Q: The target is the immunity MXAN-0049 protein domain-containing protein from Thermoactinomycetaceae, possibly just one domain, and the binder is a 92-residue minibinder.

Target: MKVWQLKSSLNGFETLGYRDFDRDSKLNDLLIQITPIADKWDFVEICTIDEGKESDCPHFWDCPIPVFSEKAVRVLSSFLKGRAEALPLHHSQKSFYGMHVINVIDAIDYDRAVIEQLETGLRVGFEKYAFIQEKIAGEHIFRIYLDDRVQWKVFVSDEFKKAVESNGLAGFNFIEVWDSENVAR

Starting binder: MKKRKKRFLKFFERNVDNFLKQNIGEMTLDLLLFKVNFIDKGIKELGERFPDDDPDSYEELQSLVKEILENVSNEEKIKEALRKILEILEKM

Predicted complex (target, then binder):
């Protein structure tokens, strides 16, 4: 099985940002949380920053969460249920959703992962990912811990990626970060 | 090209300025690192999208992010580094 980091394609696709940055950027701090925040998510407006091809996963300049089109949310709904909340983002022409992934798994195999560690000893990222297969088996969209700290990066399953591709969703970029078949035995 | 870079810098600058205005001393380490990682991502994208522009500025921005990460318990050093980042971005 493979694990993919979920990103947006910037290759000619539209990009988004907050219409009222001063008001709405304060909401970004809630998105590290692993609990639902929809009750604190009021009317949030967005606008097109870069014009381009229609994206089902447009890059969002003002926050590191994935943004899905209404079509993407509908197509991927079985993967999202219980794992992510779709926070409405109001655009003048279409419906988008900020994807707050609340499925956070202590999934890293620290015996095989290579951690980015500062000279101070602070561990801040990954040079090489390694996952505990049993912990992510049957998972489709999730965030991880580094030590006891929740990370913002979103990871997806092969099944999620195949559903995106088979339904013709545009603007996604999947970066392979791990393959269970490359684990030496 | 200059117009596209200016738009990129505008959105990057507003996120740095917002971080600087917040109460950094009361942030948890998780929230602090979440915000620093967002800035680091912006610096990397700046270097990827405009690789031949301002290489000394890009290196200085990277060094300032490392300075923040090395001083996560020192609010005044974090603020000073963020001010320098903002000054560099405004001049690019």

How does the binder sit?

A: Every structure and binding effect here is computed, not measured. The binder's first helix lies against target F21, I49, W61 and D62. Its second runs across target D29, I32, P64, R149 and W152, with the third helix near L118 and T120.

Q: What does R14Y/K41E do?

A: Computed binding goes down. In helix 1, tyrosine keeps R14's contact with target F21 but loses its salt bridge to D62 and hydrogen bond to the Y18 backbone. In helix 2, E41 still touches target W152 and pairs with K153, apparently too little compensation.

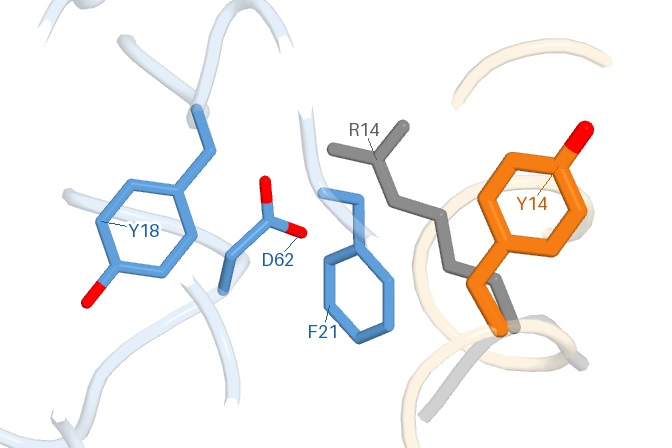
R14Y near target Y18, F21 and D62, with the old side chain gray, the new one orange and target residues blue. These views use one predicted model apiece and draw its polar contacts as dashes; only those that persist from model to model count as bonds in the text.

Q: And K35N?

A: It is predicted to be harmful. K35 in helix 2 forms a salt bridge with target D29, which the shorter, neutral asparagine only grazes. The charge pair probably matters.

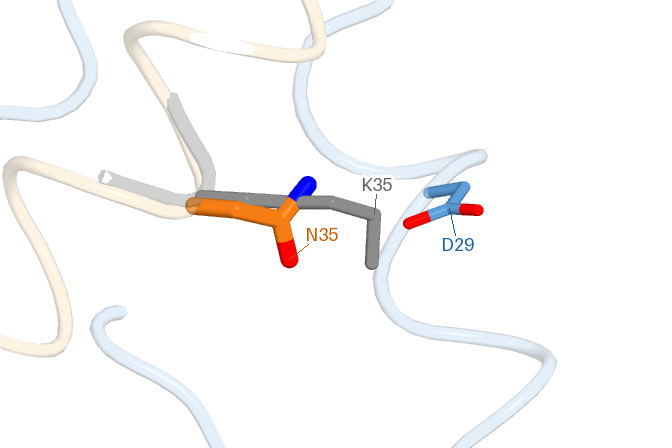
K35N beside target D29.

Q: What about L31I/E70D?

A: Computed binding drops sharply. Binder residue 31 moves from target D29 to I32, and D70 in helix 3 settles against T120. Binder N15 and F38 both lose contact with target D62, which may contribute, but neither substitution can be singled out.

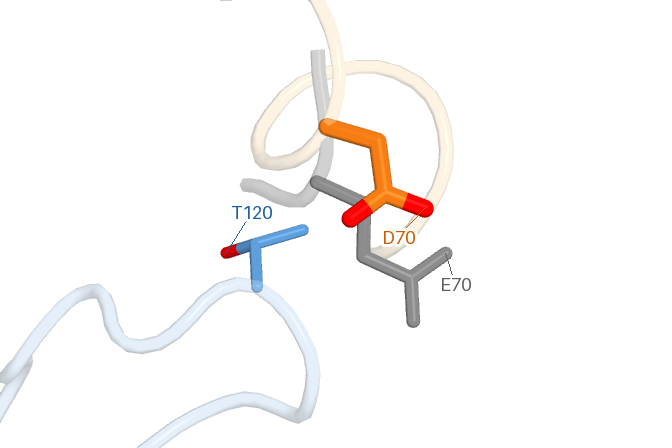
E70D beside target T120.

Q: How does L29G/K35P fare?

A: It is predicted to bind far worse, with no reliable placement on the target. The substitutions remove side chains that meet target R149 and D29. Glycine and proline also tend to destabilize helices, so helix 2 itself may suffer.

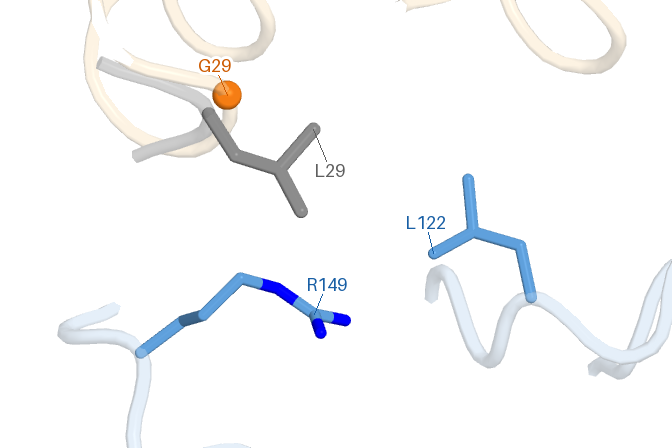
L29G overlaid on the earlier pose, with target L122 and R149.

Q: What happens with F8Y/E45L?

A: Computed binding goes up, and this becomes the template for subsequent steps. In helix 1, Y8 keeps the ring against target W61 and adds a hydrogen bond to D50. In helix 2, glutamate hardly reached target H59 and W61, whereas leucine rests on both and on L10. Both changes look suitable, but their shares are unknown.

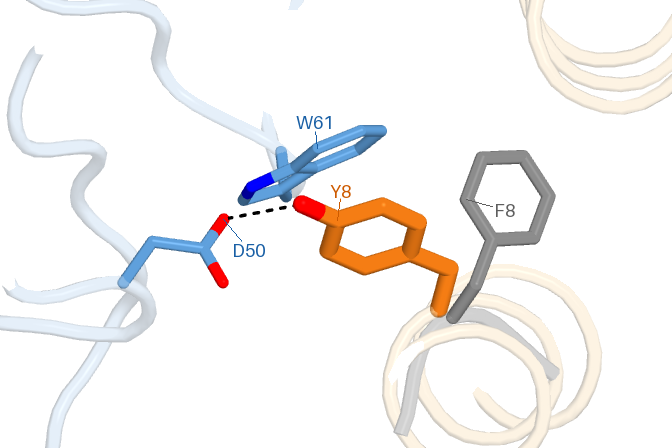
F8Y with target D50 and W61.

Q: Does N18L change anything?

A: It is predicted to be harmless, with no gain, so the template stays. This helix 1 residue trades target F21 for S25, and binder N15 loses its hydrogen bond to D62.

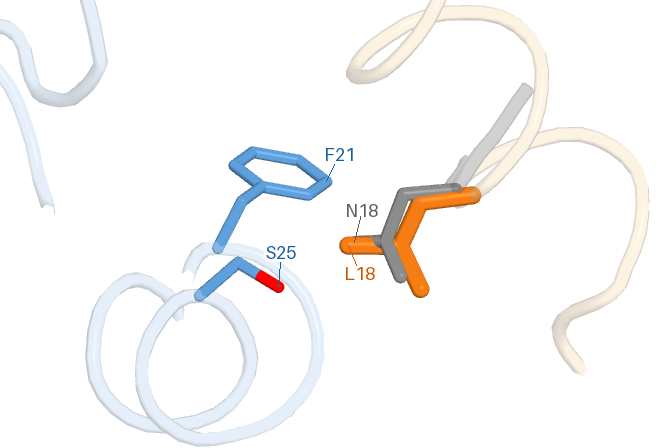
N18L with target F21 and S25.

Q: And R49A/E70S?

A: Computed binding holds about level, and the pair is not kept. Binder R49 only brushes target L10, and alanine makes no lasting contact. S70, like the glutamate, skims target L118 and T120. Neither original side chain seems to contribute much.

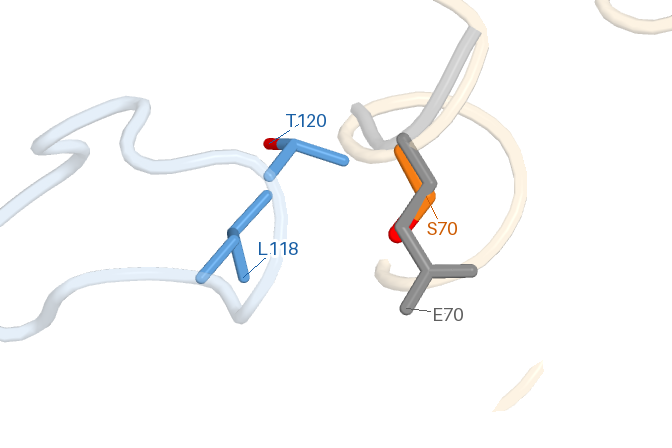
E70S near target L118 and T120.

Q: What does R14Y/L69F give?

A: It is predicted to bind much worse, and the binder shifts position. Y14 meets target F21 and S25 but cannot form the D62 salt bridge. In helix 3, F69 leans on target L118, which leucine scarcely reached. Binder R7 and Q22 lose their bonds to target D50 and D29.

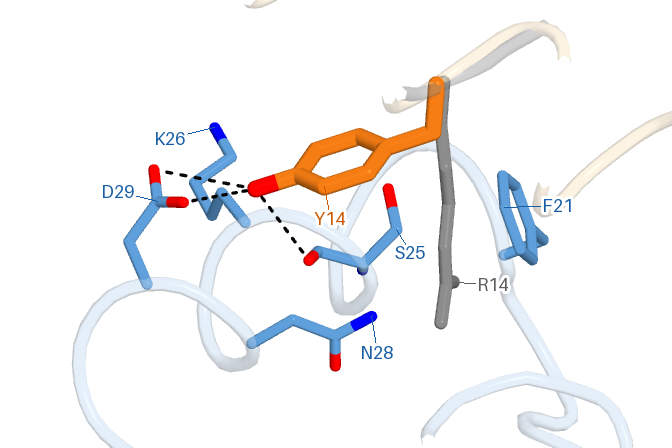
R14Y with the old binder overlaid on the new pose, near target F21, S25 and D29.

Q: How about F11N/Q22E?

A: The pair is predicted to be harmful. Binder F11 covers target I49, W61 and D62; asparagine touches F21 and hydrogen-bonds to D62 but abandons that hydrophobic patch. In the binder's loop, E22 replaces a hydrogen bond to target D29 with a nearby like charge. Binder R14 also switches from target D62 to D22.

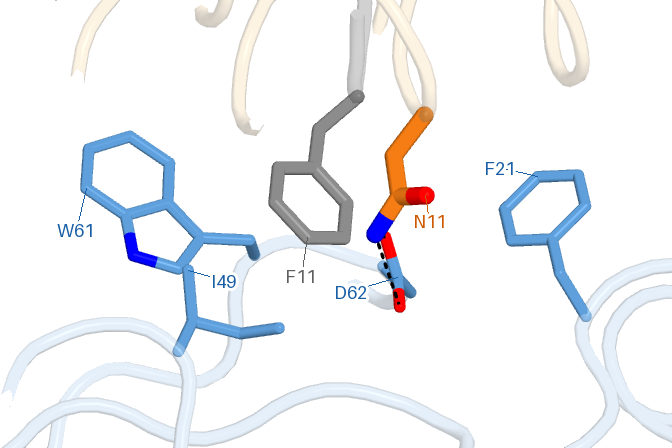
F11N with target F21, I49, W61 and D62.

Q: What about F34H?

A: Computed binding falls. F34 in helix 2 nestles among target L31, I32, P64 and W152. Histidine hydrogen-bonds to the V150 backbone but lets go of L31 and P64, suggesting that this pocket prefers a larger, nonpolar ring.

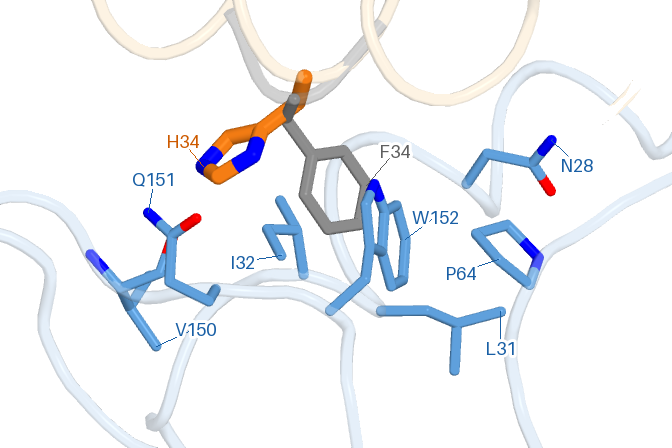
F34H among target L31, I32, P64, V150 and W152.

Q: And R7E?

A: It is predicted to bind better and becomes the template. R7 in helix 1 forms a salt bridge with target D50, touches I49 and hydrogen-bonds to its backbone, while glutamate makes no stable contact. Binder N15 also loses target F21 and D62. The contacts do not explain this gain.

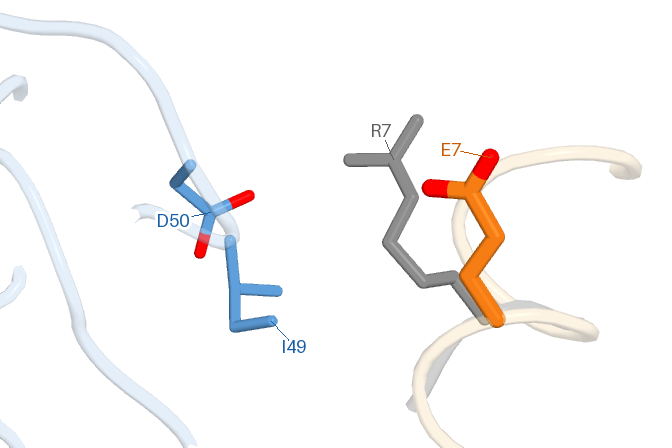
R7E near target I49 and D50.

Q: What does Y8R/F38S do?

A: Computed binding goes down steeply, and the pose moves. R8 pairs with target D50 but leaves W61, and S38 gives up the phenylalanine's seat on target D62, C63 and P64. The added charge pair seemingly cannot replace the two aromatic rings.

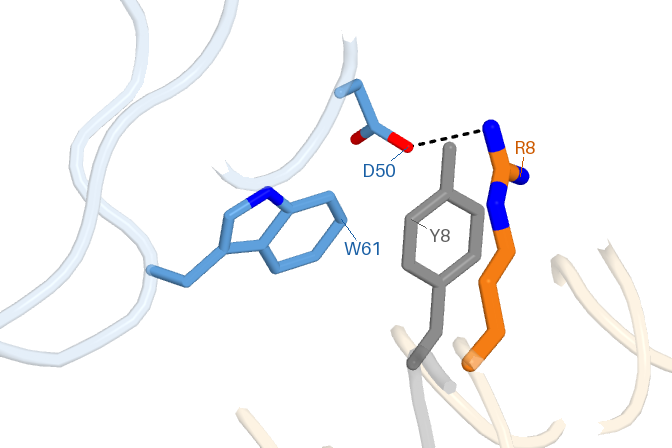
Y8R with target D50 and W61.

Q: What about R14Y alone?

A: It is predicted to be very harmful, leaving no dependable pose. Arginine lies on target F21 while pairing with D62, and tyrosine lacks the charge for that second role. This isolates R14's importance in the current template and fits the earlier losses involving R14Y.

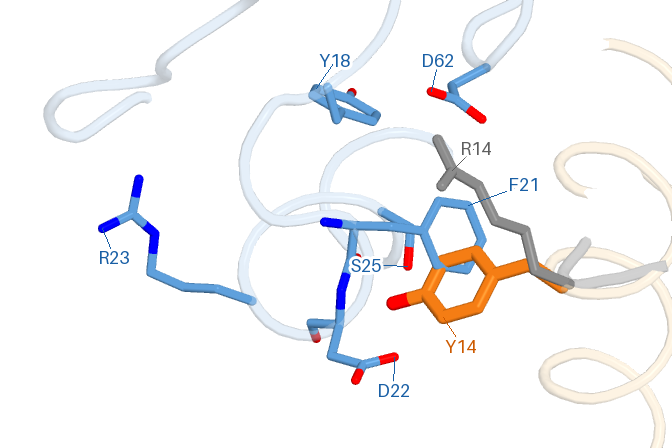
R14Y overlaid on the earlier pose, near target Y18, F21 and D62.

Q: And R14Y/K35H?

A: This too is predicted to bind far worse, again without a trustworthy placement. The side chains that pair with target D62 and D29 are both replaced. Since R14Y alone does similar damage, histidine's effect is unclear.

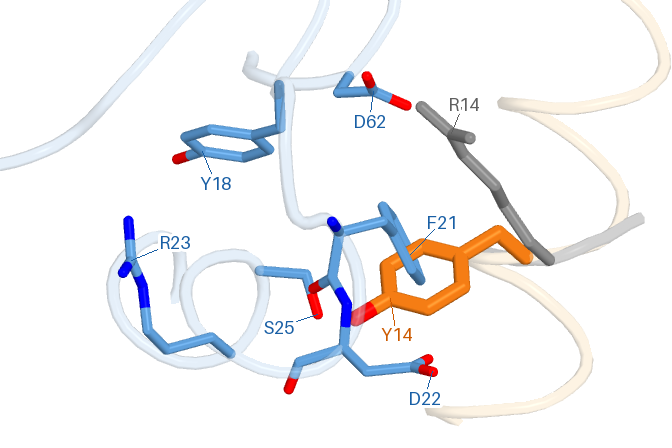
R14Y overlaid on the earlier pose, with target F21, D22 and D62 among the residues drawn.

Q: How does D30N/E70M fare?

A: The pair is predicted to be helpful and is carried forward. In helix 2, N30 stays against target R149 and adds a hydrogen bond to the V150 backbone, which its amide can donate and aspartate cannot. Methionine rests on target L118 and T120, where glutamate hardly touched. Binder L31 and L33 gain target I32 and L122, respectively. Either substitution could be responsible.

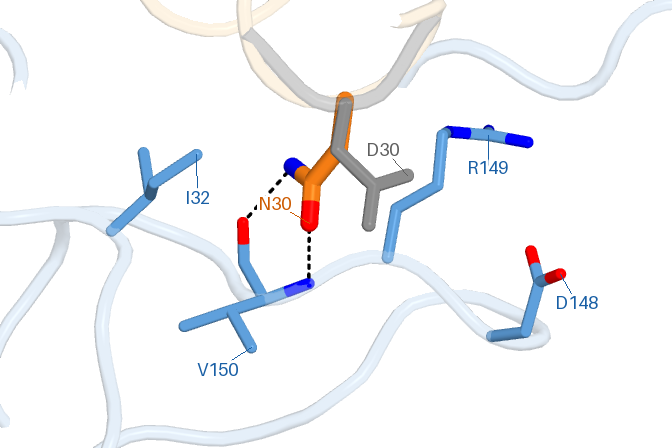
D30N with target I32, D148, R149 and V150.

Q: Which design is best overall?

A: The one carrying R7E/F8Y/D30N/E45L/E70M. It is predicted to bind far better than the start, with a confidently modelled interface in which binder R4 pairs with target D50.

Final binder: MKKRKKEYLKFFERNVDNFLKQNIGEMTLNLLLFKVNFIDKGIKLLGERFPDDDPDSYEELQSLVKEILMNVSNEEKIKEALRKILEILEKM

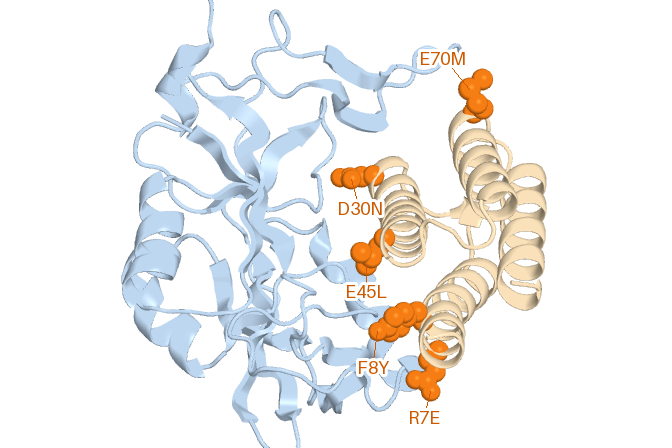
The final complex, with the target pale blue, the binder pale orange and side chains differing from the start as orange spheres.

Q: What does this target want from a binder?

A: The predictions favor positive charges facing two target aspartates, with binder R14 at D62 and K35 at D29, and a nonpolar ring, F34, in the pocket around target I32, P64 and W152. Single substitutions support all three.

Evidence from paired substitutions also favors aromatic or hydrophobic side chains around target W61 and P64, supplied by binder Y8, F11, L45 and F38. It likewise points to N30 donating a hydrogen bond to the target's V150 backbone and M70 covering L118 and T120.

The predictions argue against tyrosine at binder position 14 and polar replacements for the interface rings and, less directly, against an acid beside target D29 or glycine and proline in helix 2. Not every salt bridge needs keeping: at binder position 7, they prefer glutamate to an arginine that makes one.